Designing a minibinder against a DUF3703 protein

How can a small helical protein grip a surface where greasy leucine and aromatic side chains lie beside charged arginines? It must cover the nonpolar groups without stranding the polar ones. This is the problem posed by a largely helical site on a DUF3703 domain-containing protein from Pseudomonadota.

Target sequence: MQPSLSQIYVSSLDQARQHYARGAWTEALRALEWAHIAGQASFPRHAHVHWWMLKAAWRLRDAREVLGQLWRLLLTPLGHLSGRLPRGNTGRAAVNPFRPMPLPADWPVVDAAPRHQG

Starting binder, 70 residues: MNAILKLYDEAEEFLLEQLADSKEFAAEIMSKMDPKSPKYQALYFESKAAFKVLEKWIEAIRKLKEKAKQ

Modelled complex:
Amino acid sequence: MQPSLSQIYVSSLDQARQHYARGAWTEALRALEWAHIAGQASFPRHAHVHWWMLKAAWRLRDAREVLGQLWRLLLTPLGHLSGRLPRGNTGRAAVNPFRPMPLPADWPVVDAAPRHQG
Amino acid sequence: MNAILKLYDEAEEFLLEQLADSKEFAAEIMSKMDPKSPKYQALYFESKAAFKVLEKWIEAIRKLKEKAKQ
């Protein structure tokens, strides 16, 4: 069964929360990259991912990631206003927030049914 | 002391890079839009406001650097 983007988002976010709770904050950020790719087309999901990335970055004491996530929280409304949401972007501070990126090598074949998401 | 100054230097450099990239992207996007459209106007004012916020963050980092030298 091919997963939807919504299913990838929910699963990846759940994994990130589990990693965060057990103190595996680097692993949490990695899971959040998938959640960002899957959820960035939805404004509330997009903002929610950046919020979790900020939390994990703070736990890691990674000043660059913290500043990057704060800036991306400010950029999220502009991204949705402009309609330019770069495909495959992980949302991490080290990547250009405006540049498309190749999907992860192990990214599943996605069910292409474009349904509304809550 | 030198470690904290290096941290502030790195933060400033990062934020300046973010500002430059964001201004370049906004210019590119808006160059392809009708300047009379409500979408153009919204993007223009919202991006200008966001750039001002980032510029204030950069200024704050610079003030922290000056205090750290004392």

All structures and effects on binding described here come from computer prediction, not from experiment. Each variant is made from, and compared with, the best design so far. Residues cited with numbers below 60 are the binder's, and those above 60 are the target's.

1. Q: Ala50, in the binder's second helix, rests against the target's Trp71. Is the Ala50Gly variant predicted to be less sticky? A: Yes, much less, and no reliable bound pose emerges. Glycine removes the contacting methyl group and favors helices less, and either could matter.

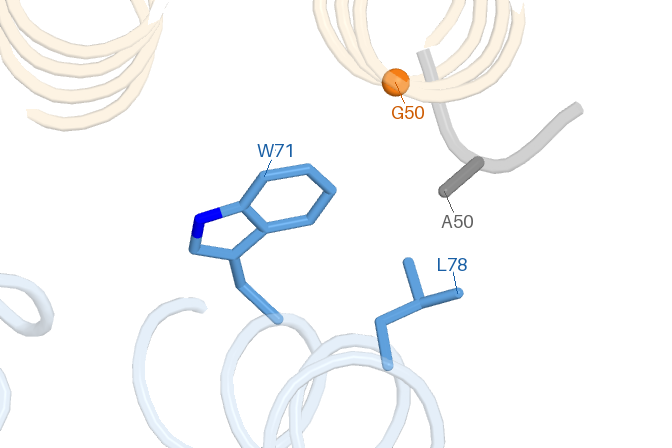
Ala50Gly beside target Trp71 and Leu78, with the old side chain gray, the new one orange and target residues blue. Dashes in these pictures mark polar contacts in a single prediction; the description keeps to bonds found in a majority of the models.

2. Q: Gln18, in the first helix, also lies against Trp71. Does Gln18His tighten or loosen predicted binding? A: It loosens it greatly, leaving the binder's placement uncertain. A rigid ring may not fit where the flexible glutamine does.

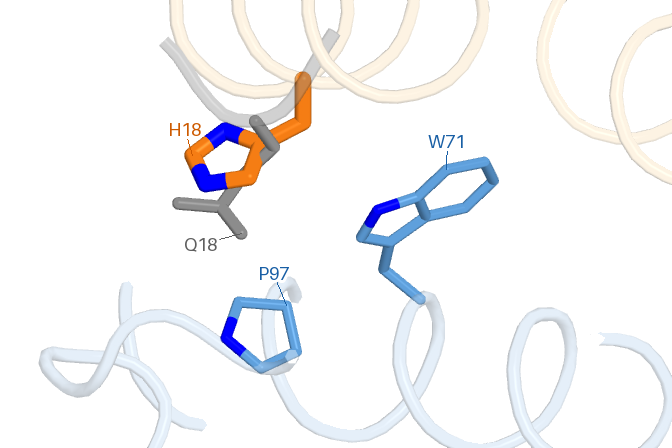
Gln18His with target Trp71 and Pro97.

3. Q: Phe25 touches Arg84 and Phe98, Lys39 touches Ser82, Ala50 touches Trp71, and Val53 touches Leu74. Would Phe25Leu + Lys39Ala + Ala50Thr + Val53Thr improve our hit? A: No, it is a major predicted setback, with no dependable pose. Lost aromatic surface or hydroxyls on nonpolar patches could be responsible, but no replacement can be singled out.

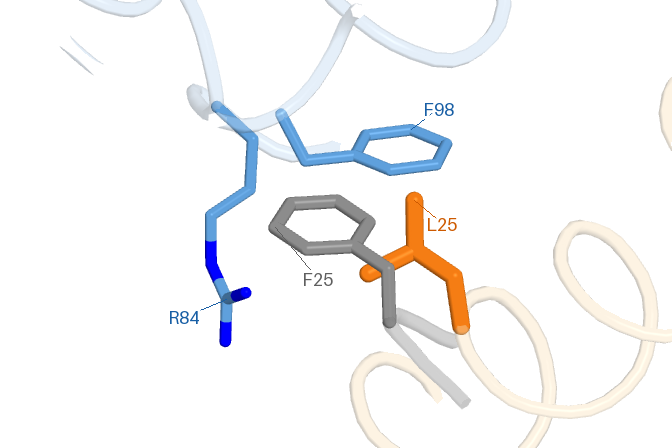
Phe25Leu with target Arg84 and Phe98.

4. Q: Glu17, in the first helix, has no steady target contact. Suppose Glu17Ser were introduced: what would happen to binding? A: The model expects little change. Serine makes no lasting contact either, so this position probably contributes little. Glu17 stays.

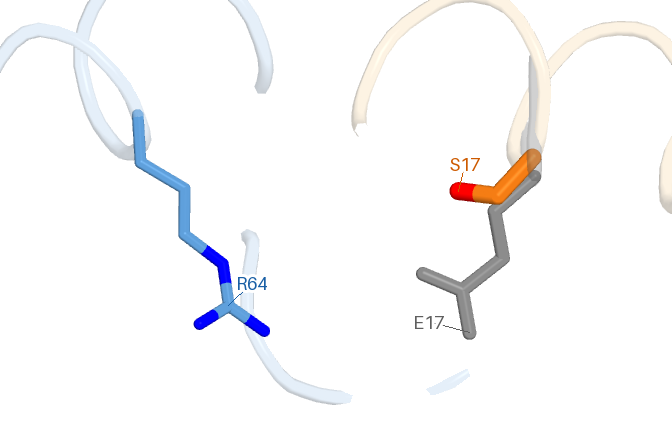
Glu17Ser with target Arg64.

5. Q: Leu43, in the second helix, sits against Leu81 and Ser82. How does Leu43Met affect the modelled bound state? A: It is essentially unaltered. Methionine keeps those neighbors and reaches Leu78. Elsewhere Asp21 gains Phe98 and Phe25 gains Ser82, while Lys39 leaves Ser82. Either nonpolar chain seems to serve, and leucine stays.

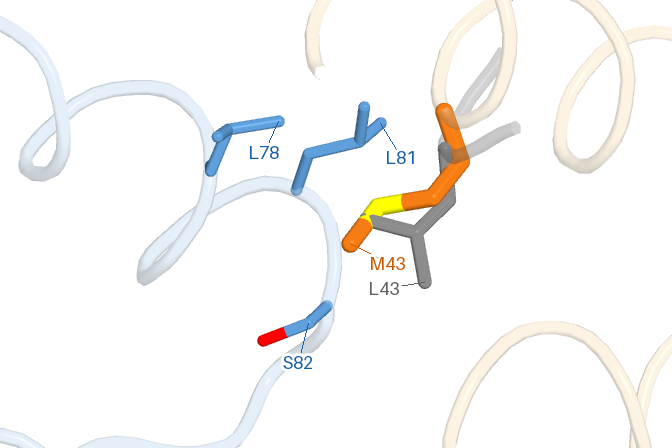
Leu43Met with target Leu78, Leu81 and Ser82.

6. Q: Ala11 grazes Leu67, Gln18 meets Trp71, Phe25 meets Arg84 and Phe98, and Leu43 meets Leu81 and Ser82. Does Ala11Val + Gln18Met + Phe25Tyr + Leu43Met make the binder less sticky? A: Yes, far less by prediction, with no trustworthy pose. Leu43Met was harmless alone, so suspicion falls on the other replacements or the combination.

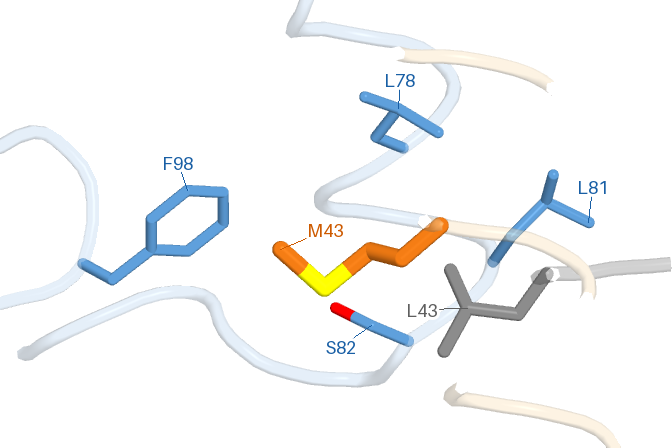
Leu43Met with target Leu78, Leu81, Ser82 and Phe98.

7. Q: In the second helix, Ala42 contacts Leu81, Val53 contacts Leu74, and Ala50 and Leu54 contact Trp71. Does Ala42Leu + Ala50Gly + Val53Met + Leu54Phe tighten or loosen binding? A: Predicted binding loosens sharply, and the pose is unresolved. Ala50Gly was damaging alone and may suffice to explain this; the larger side chains do not rescue it.

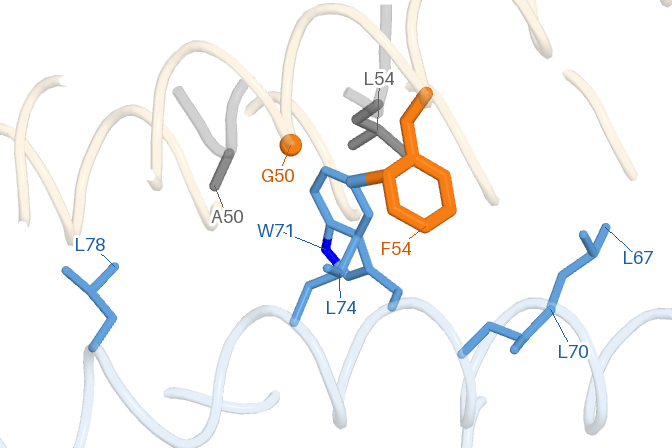
Leu54Phe and Ala50Gly with target Leu67, Leu70, Trp71, Leu74 and Leu78.

8. Q: Phe51 only brushes Trp71. Would switching to Phe51Met improve our hit? A: No, the model sees a setback and cannot place the binder with confidence. So faint a contact hardly explains this; the ring may help support the binder's own fold.

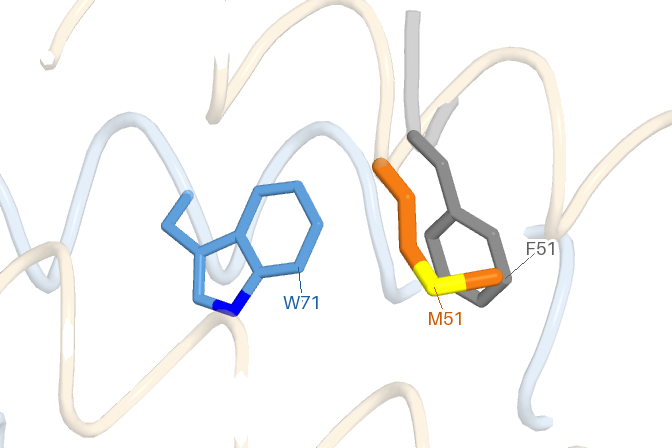
Phe51Met with target Trp71.

9. Q: Glu17 has no stable partner, Ala42 touches Leu81, Glu46 touches Leu78, and Trp57 spans Leu70, Trp71 and Leu74. What would Glu17Gln + Ala42Val + Glu46Gln + Trp57Val do to binding? A: It is predicted to weaken, with no convincing pose. Losing the broad tryptophan ring is a plausible cause, though this variant does not isolate it.

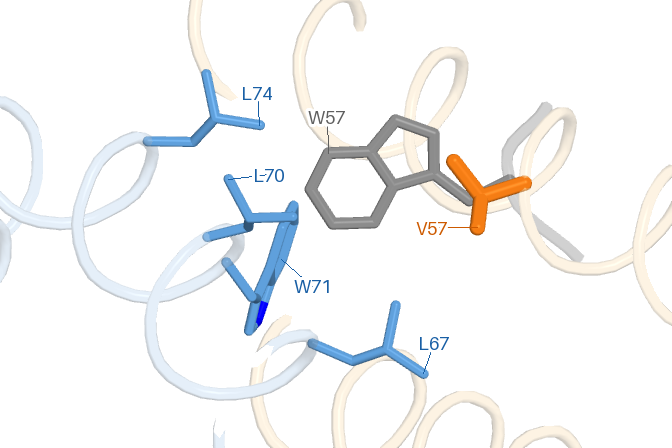
Trp57Val with target Leu67, Leu70, Trp71 and Leu74.

10. Q: Leu7 grazes Ala63, Asp21 grazes Asn96 and Phe98, Glu46 contacts Leu78, and Leu54 contacts Trp71. What is the impact of Leu7His + Asp21Ile + Glu46Leu + Leu54Pro on the bound state? A: Its computed stability is about the same, so nothing is kept. His7 has no steady contact, while Ile21 meets Phe98, Leu46 meets Leu78 and Pro54 meets Trp71. Ser22 packs more against Trp71, but Trp57 loses Trp71 and Leu74. Nonpolar gains may offset a helix disturbed by proline.

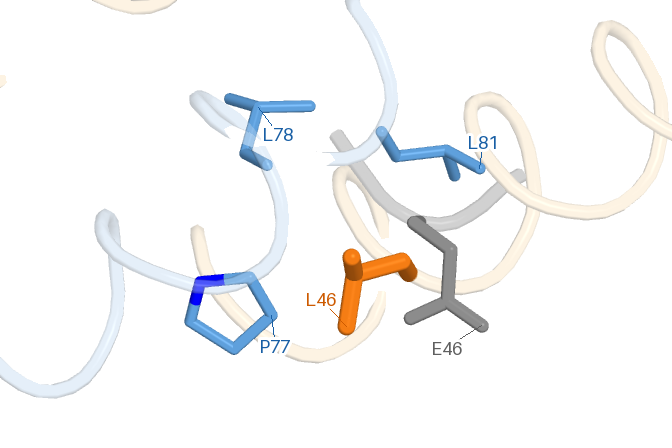
Glu46Leu with target Pro77, Leu78 and Leu81.

11. Q: Phe14, in the first helix, nestles among Arg64, Leu67, Gly68 and Ala93. Is the Phe14His variant less sticky? A: Yes, the predicted loss is large, and no pose is secure. The smaller, more polar ring probably fills this hollow poorly.

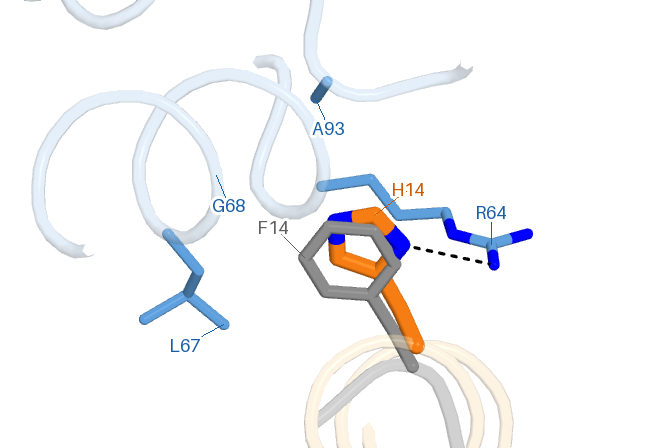
Phe14His with target Arg64, Leu67, Gly68 and Ala93.

12. Q: At that same hollow, does Phe14Tyr tighten or loosen binding? A: Predicted binding tightens greatly, and this becomes the best design so far. Tyrosine keeps the packing and adds hydrogen bonds to Arg72 and the backbone of Ala93. Its hydroxyl likely finds polar partners while the ring still fills the space. Elsewhere, Lys39 gains Leu81 and Ser47 gains Leu78.

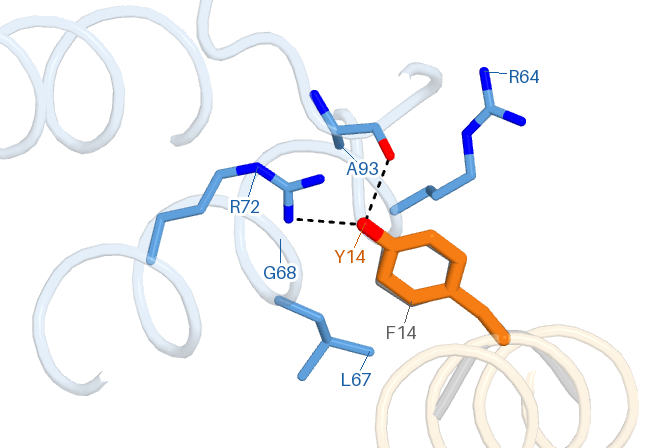
Phe14Tyr with target Arg64, Leu67, Gly68, Arg72 and Ala93.

13. Q: Asp21, in the first helix, only skims the target's loop residues Asn96 and Phe98. Would Asp21Gln improve our hit? A: Yes, it is a predicted improvement and is carried forward. Glutamine settles against both residues, although Lys39 loses Leu81. A longer, uncharged side chain probably lies more comfortably beside the aromatic ring.

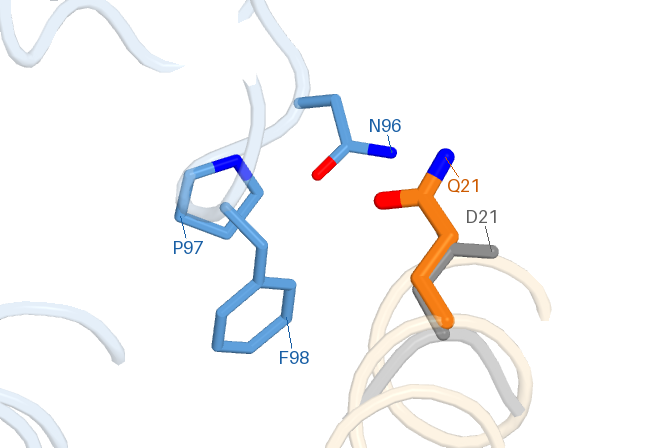
Asp21Gln with target Asn96, Pro97 and Phe98.

14. Q: Leu54 rests on Trp71. If Leu54Ile were introduced, what would happen to binding? A: Little change is expected, and leucine stays. Isoleucine keeps the contact, suggesting that exact shape matters little here. Phe25 gains Ser82 and Glu28 forms a salt bridge with Arg84, without net benefit.

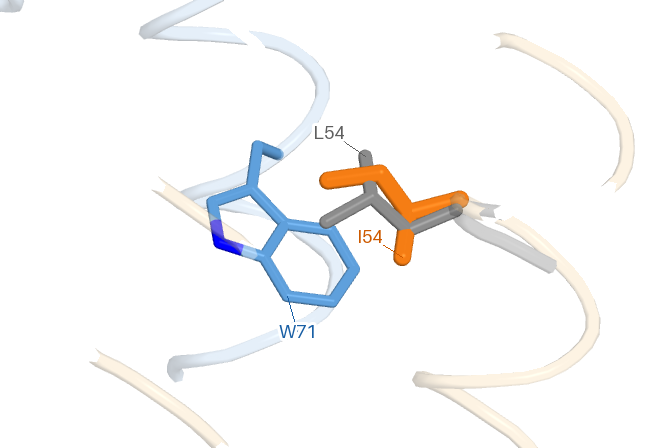
Leu54Ile with target Trp71.

15. Q: Tyr14 fills its hollow and hydrogen bonds to Arg72 and the Ala93 backbone. How does Tyr14Gln affect the bound state? A: It is strongly destabilised in the model, which finds no credible pose. As with histidine, hydrogen-bonding ability apparently cannot replace a six-membered aromatic ring.

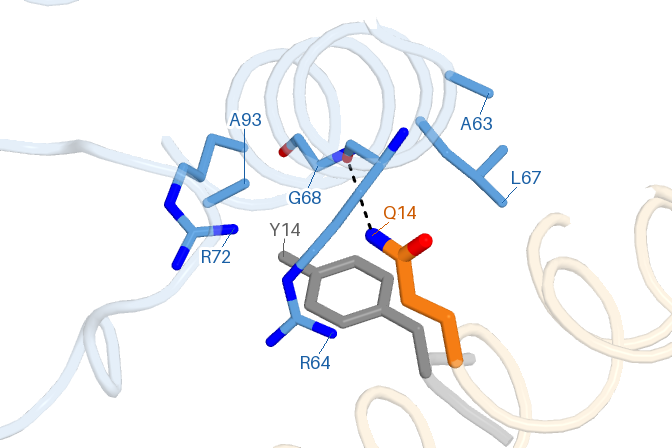
Tyr14Gln with target Ala63, Arg64, Leu67, Gly68, Arg72 and Ala93.

16. Q: Ser22, in the first helix, hydrogen bonds to Trp71 and touches Phe98. Is the Ser22Trp variant less sticky? A: Yes, far less, according to the prediction. Tryptophan contacts Trp71, Leu75, Leu78 and Phe98, but the hydrogen bond is gone. That loss, perhaps with crowding, seems to outweigh the added surface.

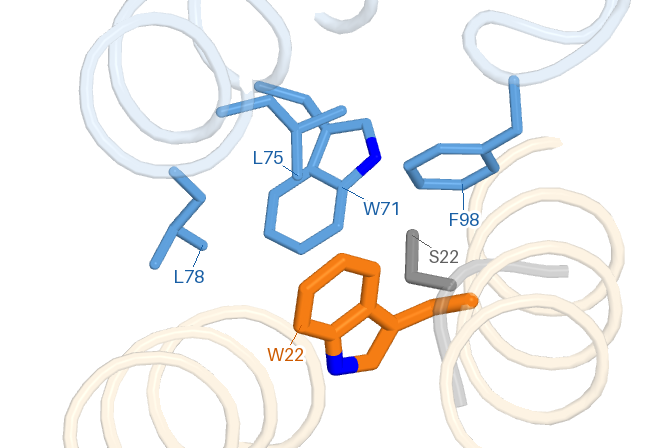
Ser22Trp with target Trp71, Leu75, Leu78 and Phe98.

17. Q: Trp57, in the second helix, covers Leu70, Trp71 and Leu74. Does Trp57Met tighten or loosen binding? A: It loosens predicted binding. Methionine merely grazes Leu67, and new contacts of Phe25 with Ser82 and Leu43 with Leu78 do not compensate. A thin chain probably cannot cover this patch as a broad ring does.

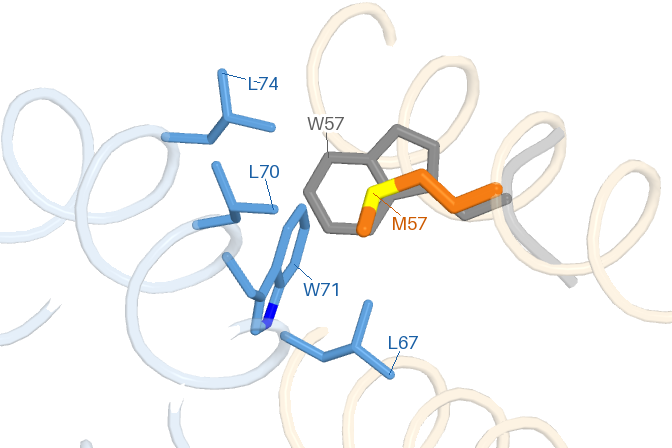
Trp57Met with target Leu67, Leu70, Trp71 and Leu74.

18. Q: Ala11, in the first helix, scarcely reaches Leu67. Would Ala11Trp improve our hit? A: No, it is a large predicted setback. Tryptophan lies against Ala63 and Leu67, and Phe25 gains Ser82, but Leu15 loses Leu67. The bulky ring may displace neighboring packing.

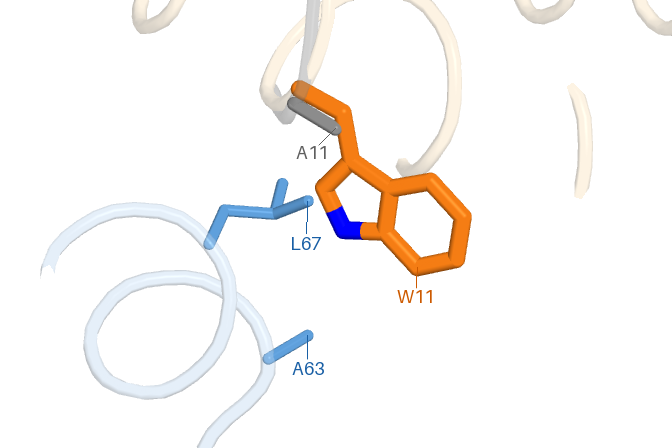
Ala11Trp with target Ala63 and Leu67.

19. Q: Ala11 skims Leu67, Ala26 and Glu28 lack steady contacts, and Glu46 touches Leu78. What would Ala11Leu + Ala26Val + Glu28Asp + Glu46Tyr do to binding? A: It is predicted to improve, and all are kept. Leu11 meets Ala63, Arg64 and Leu67, Val26 reaches Leu78, and Asp28 forms a salt bridge with Arg84. Tyr46 lies on Pro77 and Leu78 and hydrogen bonds to the Leu74 backbone. Phe25 and Ile29 gain Ser82 and Phe51 settles on Trp71, while Tyr14 loses Leu67. Better nonpolar coverage and polar pairing may both help, but the credit cannot be divided.

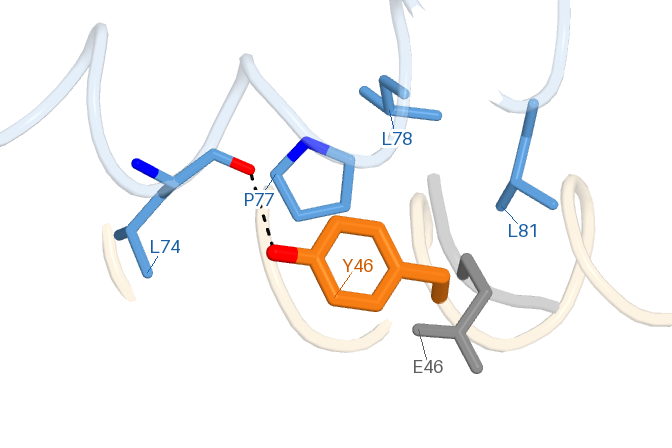
Glu46Tyr with target Leu74, Pro77, Leu78 and Leu81.

The best design overall carries Ala11Leu + Phe14Tyr + Asp21Gln + Ala26Val + Glu28Asp + Glu46Tyr. It is predicted to bind far better than the starting design, with a confidently modelled interface.

Final binder: MNAILKLYDELEEYLLEQLAQSKEFVADIMSKMDPKSPKYQALYFYSKAAFKVLEKWIEAIRKLKEKAKQ

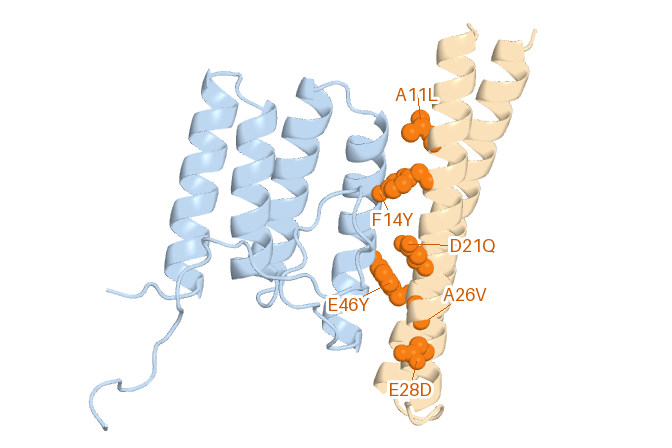
The final complex, with the target pale blue, the binder pale orange and side chains that differ from the start as orange spheres.

What does this target want? The predictions favor tyrosine at binder position 14, where a ring fills the hollow and a hydroxyl can reach Arg72 and the Ala93 backbone. Around the target's Trp71, they favor a small hydrogen-bonding serine at 22, glutamine at 18 (which also bonds to Arg72 in the final model), alanine at 50, phenylalanine at 51 and a broad tryptophan at 57. Glutamine at 21 suits Asn96 and Phe98. Leucine at 11, valine at 26, aspartate at 28 and tyrosine at 46 are favored as a group. Phe25 lies against Arg84 and Phe98, though it is never tested alone, and positions 17, 43 and 54 tolerate modest changes.

The predictions argue against histidine or glutamine at 14, histidine at 18, glycine at 50, methionine at 51 or 57, and tryptophan at 11 or 22. In these models, extra contact is no guarantee of benefit, especially when it costs an existing hydrogen bond or a neighbor's packing.